Side-chain replacements in a minibinder directed at a DUF3887 protein

The target was a DUF3887 domain-containing protein from Uliginosibacterium. Its site was a surface of beta strands with adjoining loop residues, including the C-terminal tail.

Target sequence: MRKWIALLALACLLGACTPPVNPDEAEHAVPAFHLAMIEGDFAGIYQRAAPALREAQAQAEFVAGLQKIRARLGEVRGAERMTTTVDGRRATLTYITAYANGAAREEFVIVQEEGQAPQLLRYRLLEPQIP

Starting sequence of the 67-residue minibinder: SEAEEAVKRLKKKLEEVKKSGDEEAVEELIRELVKYFIKYKDEKKAGKEIAELIVEAQDLLEELQNQ

The binder's second and third helices faced the site. Each variant was made from the running best, initially the starting design, and compared with it. All structures and outcomes were computational predictions, not laboratory measurements.

In our computational screen, A51S was predicted to weaken binding. A51, in the binder's third helix, had nestled against target E80, M82 and I96, whereas the serine variant could not be placed reliably. A hydroxyl is probably costly to bury against this largely nonpolar patch.

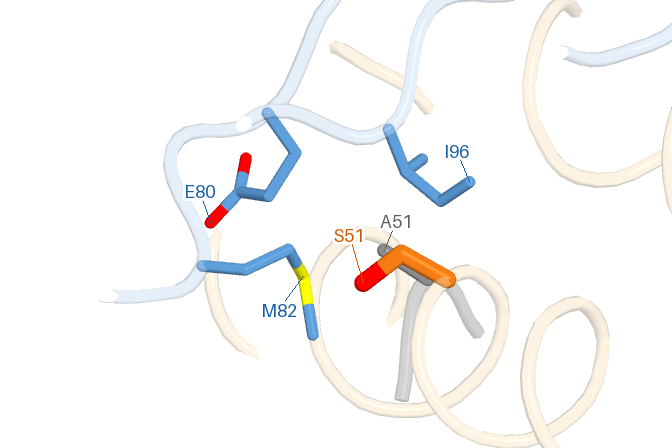
A51S beside target E80, M82 and I96, with the old side chain gray, the new one orange and target residues blue. Only one of the repeated predictions is pictured each time, with dashes for its possible hydrogen bonds; the description keeps to bonds found in a majority of the models.

The binder with I30V, F37T and Q58Y was a far weaker predicted hit than the running best. In the second helix, I30 had touched target I130 and F37 had covered G78, A79, E80, I96 and A98; in the third, Q58 had hydrogen-bonded to target R105. No dependable pose remained. Losing the broad aromatic contact may have mattered, but the replacements were not separated.

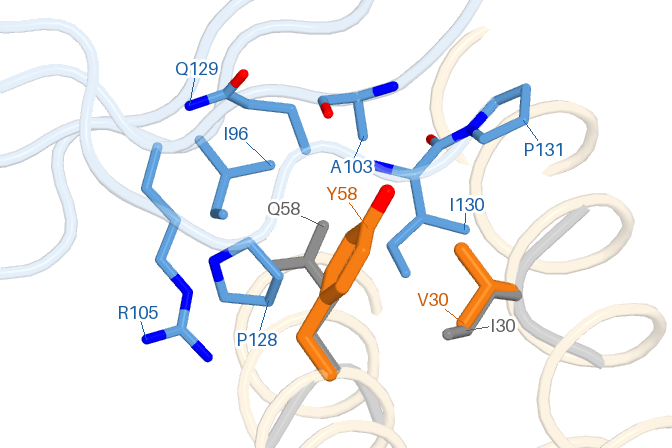
Q58Y and I30V, overlaid on the earlier pose, near target R105, P128 and I130.

Checked in silico, A51M looked like a downgrade. The alanine's fit against target E80, M82 and I96 gave way to an uncertain placement. Methionine is nonpolar but much longer, which suggested that space here was limited.

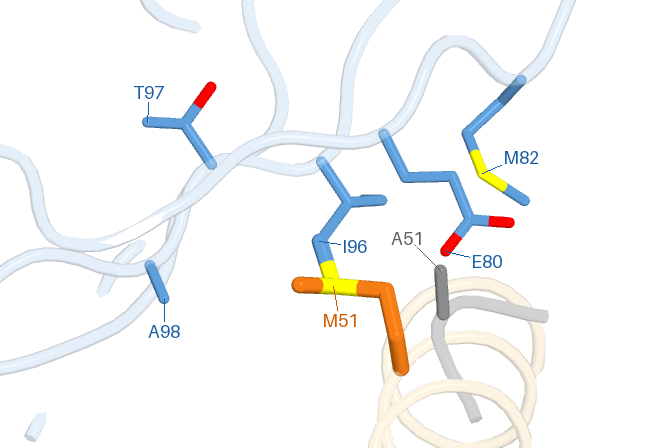
A51M with target E80, M82, I96 and A98.

With I38E, the modelled association with the target seemed to deteriorate. I38, late in the second helix, had rested on target R77 and A98. Glutamate could in principle pair with the arginine, but no convincing complex emerged, so nonpolar packing was probably more useful.

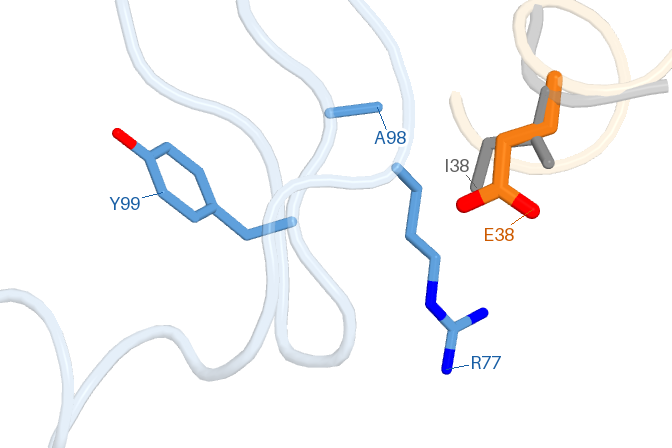
I38E with target R77, A98 and Y99.

Together, F37N, I38A and K41T were predicted to weaken binding greatly, and the binder's position became unclear. Binder K41, in a loop, had only grazed target R77. Shrinking F37 and I38 seemed the likelier cause, since they had supplied the hydrophobic cover over target R77 to E80 and A98.

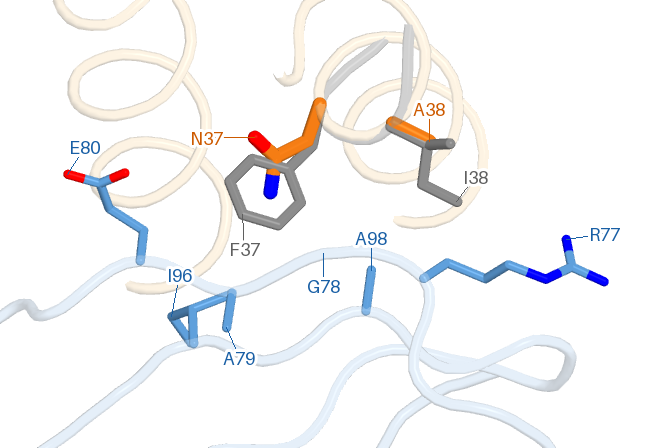
F37N and I38A, overlaid on the earlier pose, near target R77, G78, E80 and A98.

The binder with A51L was a weaker predicted hit than the running best and had no well-defined pose. Leucine suits target M82 and I96 chemically, but its bulk, like that of methionine, may have held the helix away from the strands.

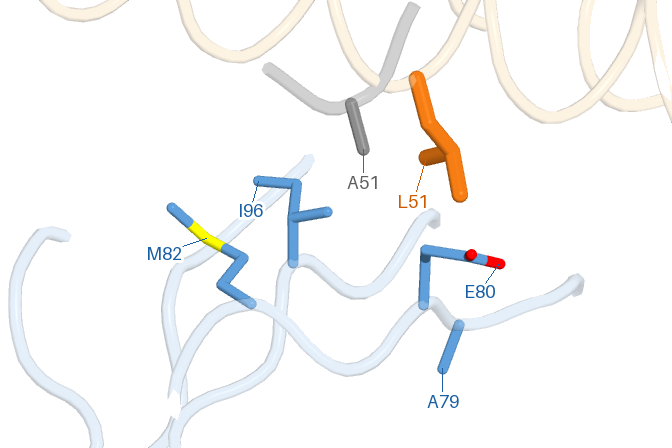
A51L with target E80, M82 and I96.

In silico, the combination of Q58D, D59E and E62Y looked like a downgrade. Target R105 had accepted both binder Q58, through a hydrogen bond, and D59, through a salt bridge, while E62 had no stable partner. The variant could not be docked with confidence, suggesting that nearby acidic groups alone were not enough to hold the arginine.

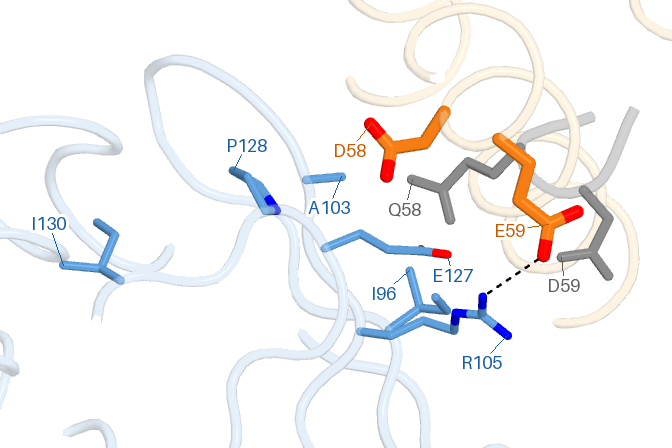
Q58D and D59E with target R105, E127 and P128.

With R31E, K48Y and A51V, the computed association seemed to deteriorate sharply, leaving no trustworthy arrangement. Binder R31 had touched target P131, and K48 had lain along target E80 while hydrogen-bonding to the R81 backbone. Valine may have crowded position 51, although the loss of the lysine or the charge reversal could also have contributed.

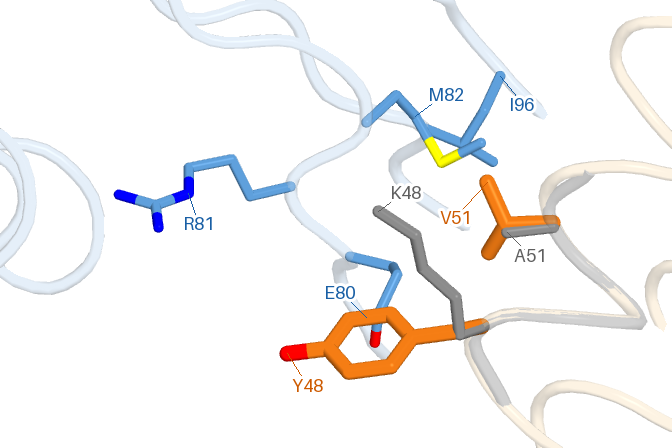
A51V and K48Y, overlaid on the earlier pose, near target E80, R81 and M82.

In the screen, F37K was predicted to weaken binding greatly, and no credible pose was found. This replacement isolated the phenylalanine. Its flat ring had lain over small target residues, G78, A79 and A98, a shallow surface that a flexible, charged lysine presumably covered poorly.

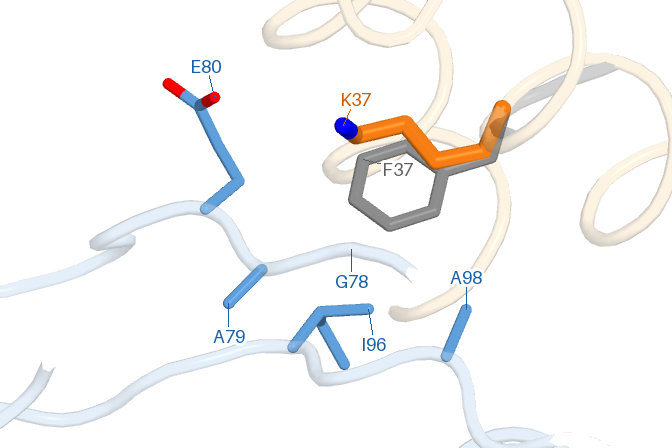
F37K, overlaid on the earlier pose, near target G78, A79, E80, I96 and A98.

The binder with V34L, F37I and E62N was a far weaker predicted hit, with its placement unresolved. Binder V34 had met target A103, while E62 had made no lasting contact. Isoleucine kept position 37 hydrophobic, hinting that the ring's shape mattered, though crowding by L34 was also possible.

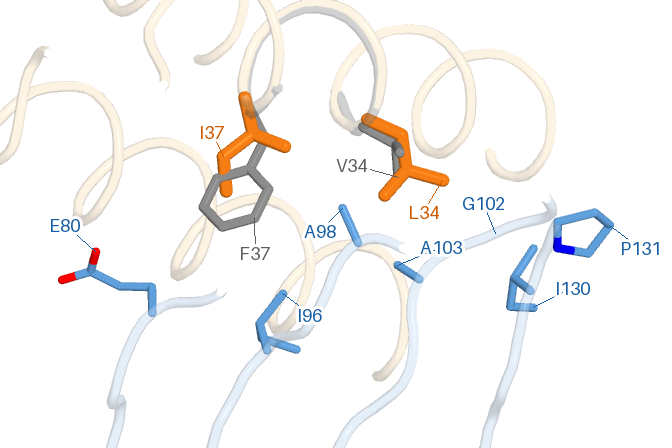
F37I and V34L, overlaid on the earlier pose, near target I96, A98 and A103.

Checked computationally, E52K, Q58V and E62T together looked like a downgrade. Binder E52 had leaned on target M82, and a valine side chain could not reproduce the hydrogen bond from Q58 to target R105. Without a reliable new structure, the loss could not be assigned to any one replacement.

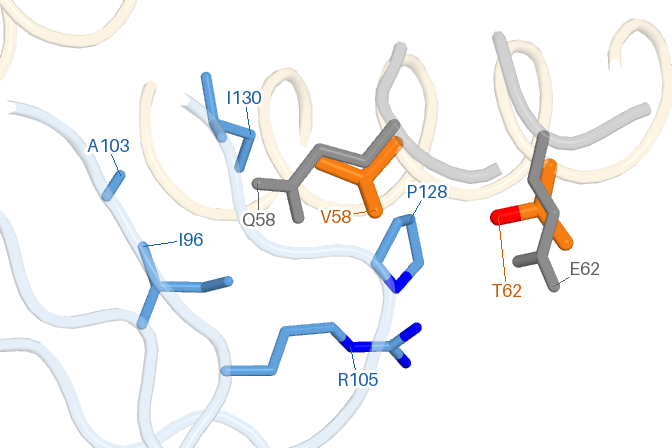
Q58V and E62T with target R105, P128 and I130.

With K48R, the modelled association seemed to improve. The arginine, in the third helix, retained the lysine's contacts with target E80 and the R81 backbone, and added packing against M82 and a hydrogen bond to its backbone. Its broad guanidinium group appeared to suit the exposed strand. This variant became the running best.

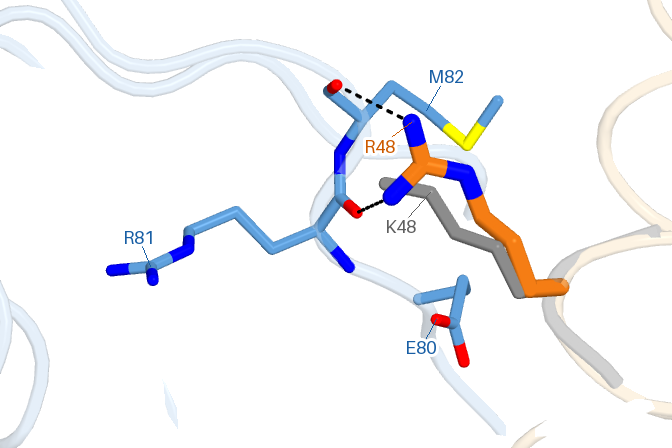
K48R with target E80, R81 and M82.

Q58M was predicted to strengthen binding greatly. In the running best, glutamine had hydrogen-bonded to target R105 and touched P128; methionine instead lay against A103, A104, R105 and P128. A flexible nonpolar chain apparently filled the space between strand and tail better. Elsewhere, binder R31 reached target I130, V55 reached M82, and R48 gained a salt bridge to E80 but lost its M82 hydrogen bond, while A51 left I96. Q58M was carried forward.

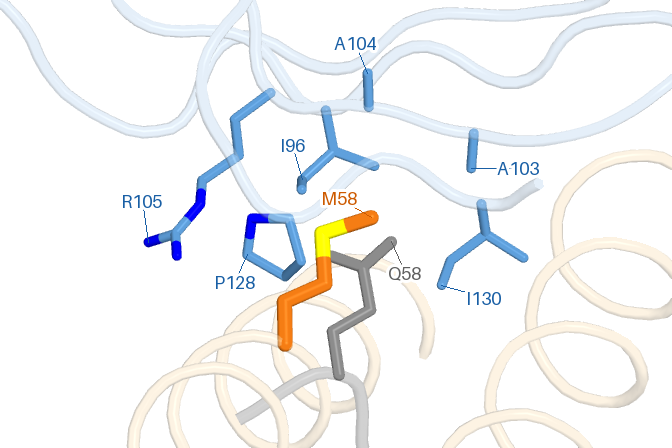
Q58M with target A103, A104, R105 and P128.

The binder with E15K, R31Q and V34T was a stronger predicted hit than the running best. T34 kept the valine's contact with target A103 and added A98, Q31 stayed on target I130, and binder L61 gained contact with I130 too. Position 15, in the first helix, had no persistent target contact before or after. The added packing may explain the gain, though no replacement was isolated, and all three were kept.

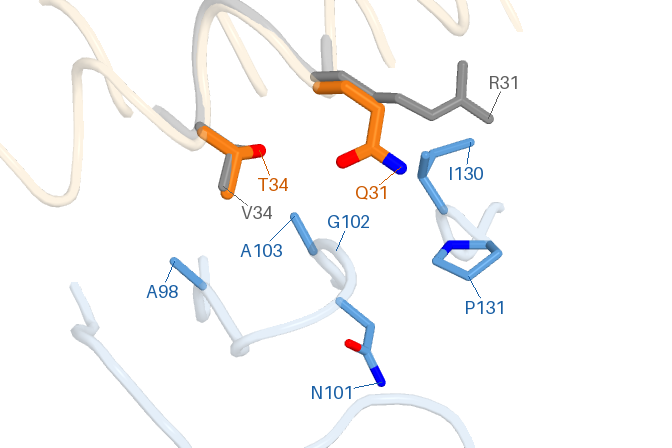
V34T and R31Q with target A98, A103 and I130.

Checked in silico, R48S looked like a wash. Arginine had lain against target E80 and M82, with a salt bridge to E80 and hydrogen bonds to the backbones of R81 and, once again, M82. Serine merely hydrogen-bonded to E80, so the contacts did not readily explain the tie. R48 was retained.

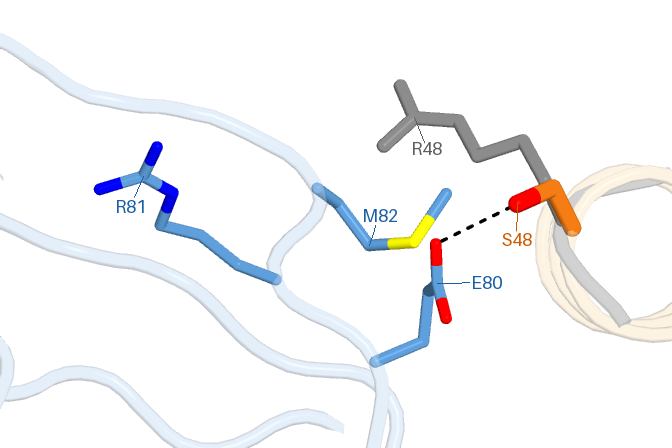
R48S with target E80, R81 and M82.

With F37H, R48F and L61Q, the predicted association seemed to deteriorate severely, and no pose was well supported. Position 37 became more polar, position 48 lost its hydrogen-bonding side chain, and position 61 lost the leucine that had rested on target P128 and I130. The result agreed with the earlier sensitivity of F37, without isolating it.

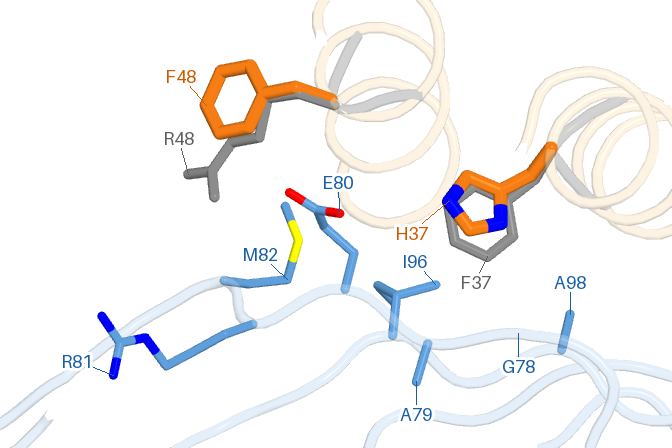
F37H and R48F, overlaid on the earlier pose, near target G78, E80, M82 and A98.

Together, Q31L, V55I and M58I were predicted to weaken binding greatly. L31 still met target I130, and I55 still met M82 and I96. I58 kept target R105 and P128 but lost A103 and A104, while binder E62 gained P128. The shorter, branched isoleucine may have lacked methionine's reach, although the other replacements could have shared responsibility.

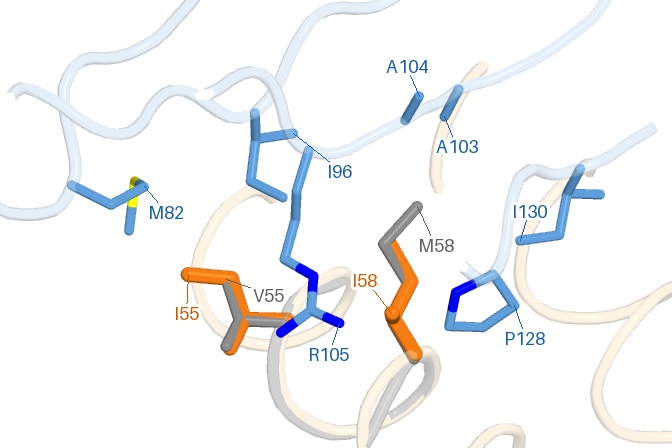
M58I and V55I with target M82, I96, A103, A104 and R105.

The binder with M58E was a far weaker predicted hit than the running best. Glutamate formed a salt bridge with target R105, but gave up methionine's packing and sat against the like-charged E127. The binder shifted: I30 and Q31 left target I130, T34 exchanged A98 for G102, and F37 gained I96 and A103. Repulsion and lost nonpolar contact probably outweighed the new ion pair.

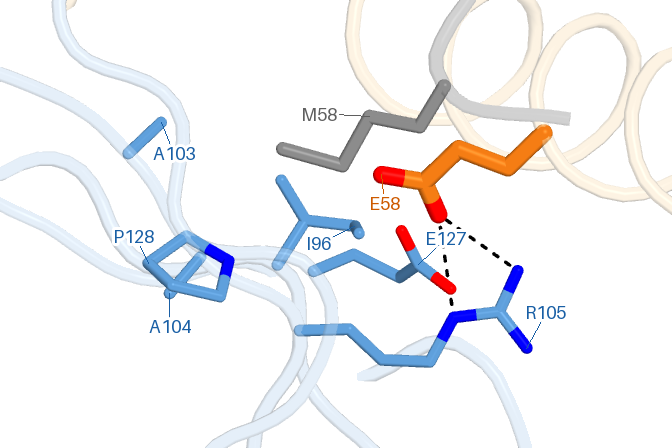
M58E with target A103, R105, E127 and P128.

The best design overall carried E15K, R31Q, V34T, K48R and Q58M. It had a confidently modelled interface and was predicted to bind far better than the starting design.

Final sequence: SEAEEAVKRLKKKLKEVKKSGDEEAVEELIQELTKYFIKYKDEKKAGREIAELIVEAMDLLEELQNQ

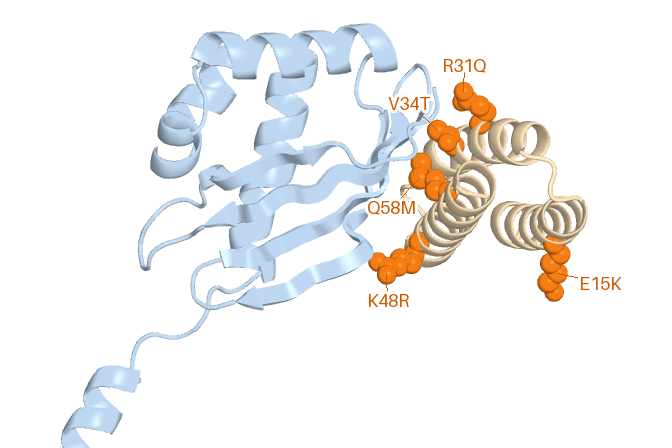
The final complex, with the target pale blue, the binder pale orange and side chains that differ from the start as orange spheres.

The predictions favored a binder that laid well-fitted nonpolar side chains across the target's strands. The clearest preferences were phenylalanine at binder position 37, over target G78 to E80 and A98, and methionine at 58, between target A103 to R105 and P128. Position 51 favored a small nonpolar alanine, and position 38 favored isoleucine over glutamate. In the final model, binder T34, I54 and V55 extended this packing, while I30, Q31 and L61 met target I130, although none was tested alone.

Polar contacts flanked that core. Arginine at binder position 48 was preferred to lysine beside target E80 to M82, though serine later did about as well as arginine, and binder D59 and E62 paired with target R105. The predictions argued against replacing F37, adding bulk or a hydroxyl at 51, and placing an acid at 38 or at 58, where pairing with target R105 also brought the charge close to E127.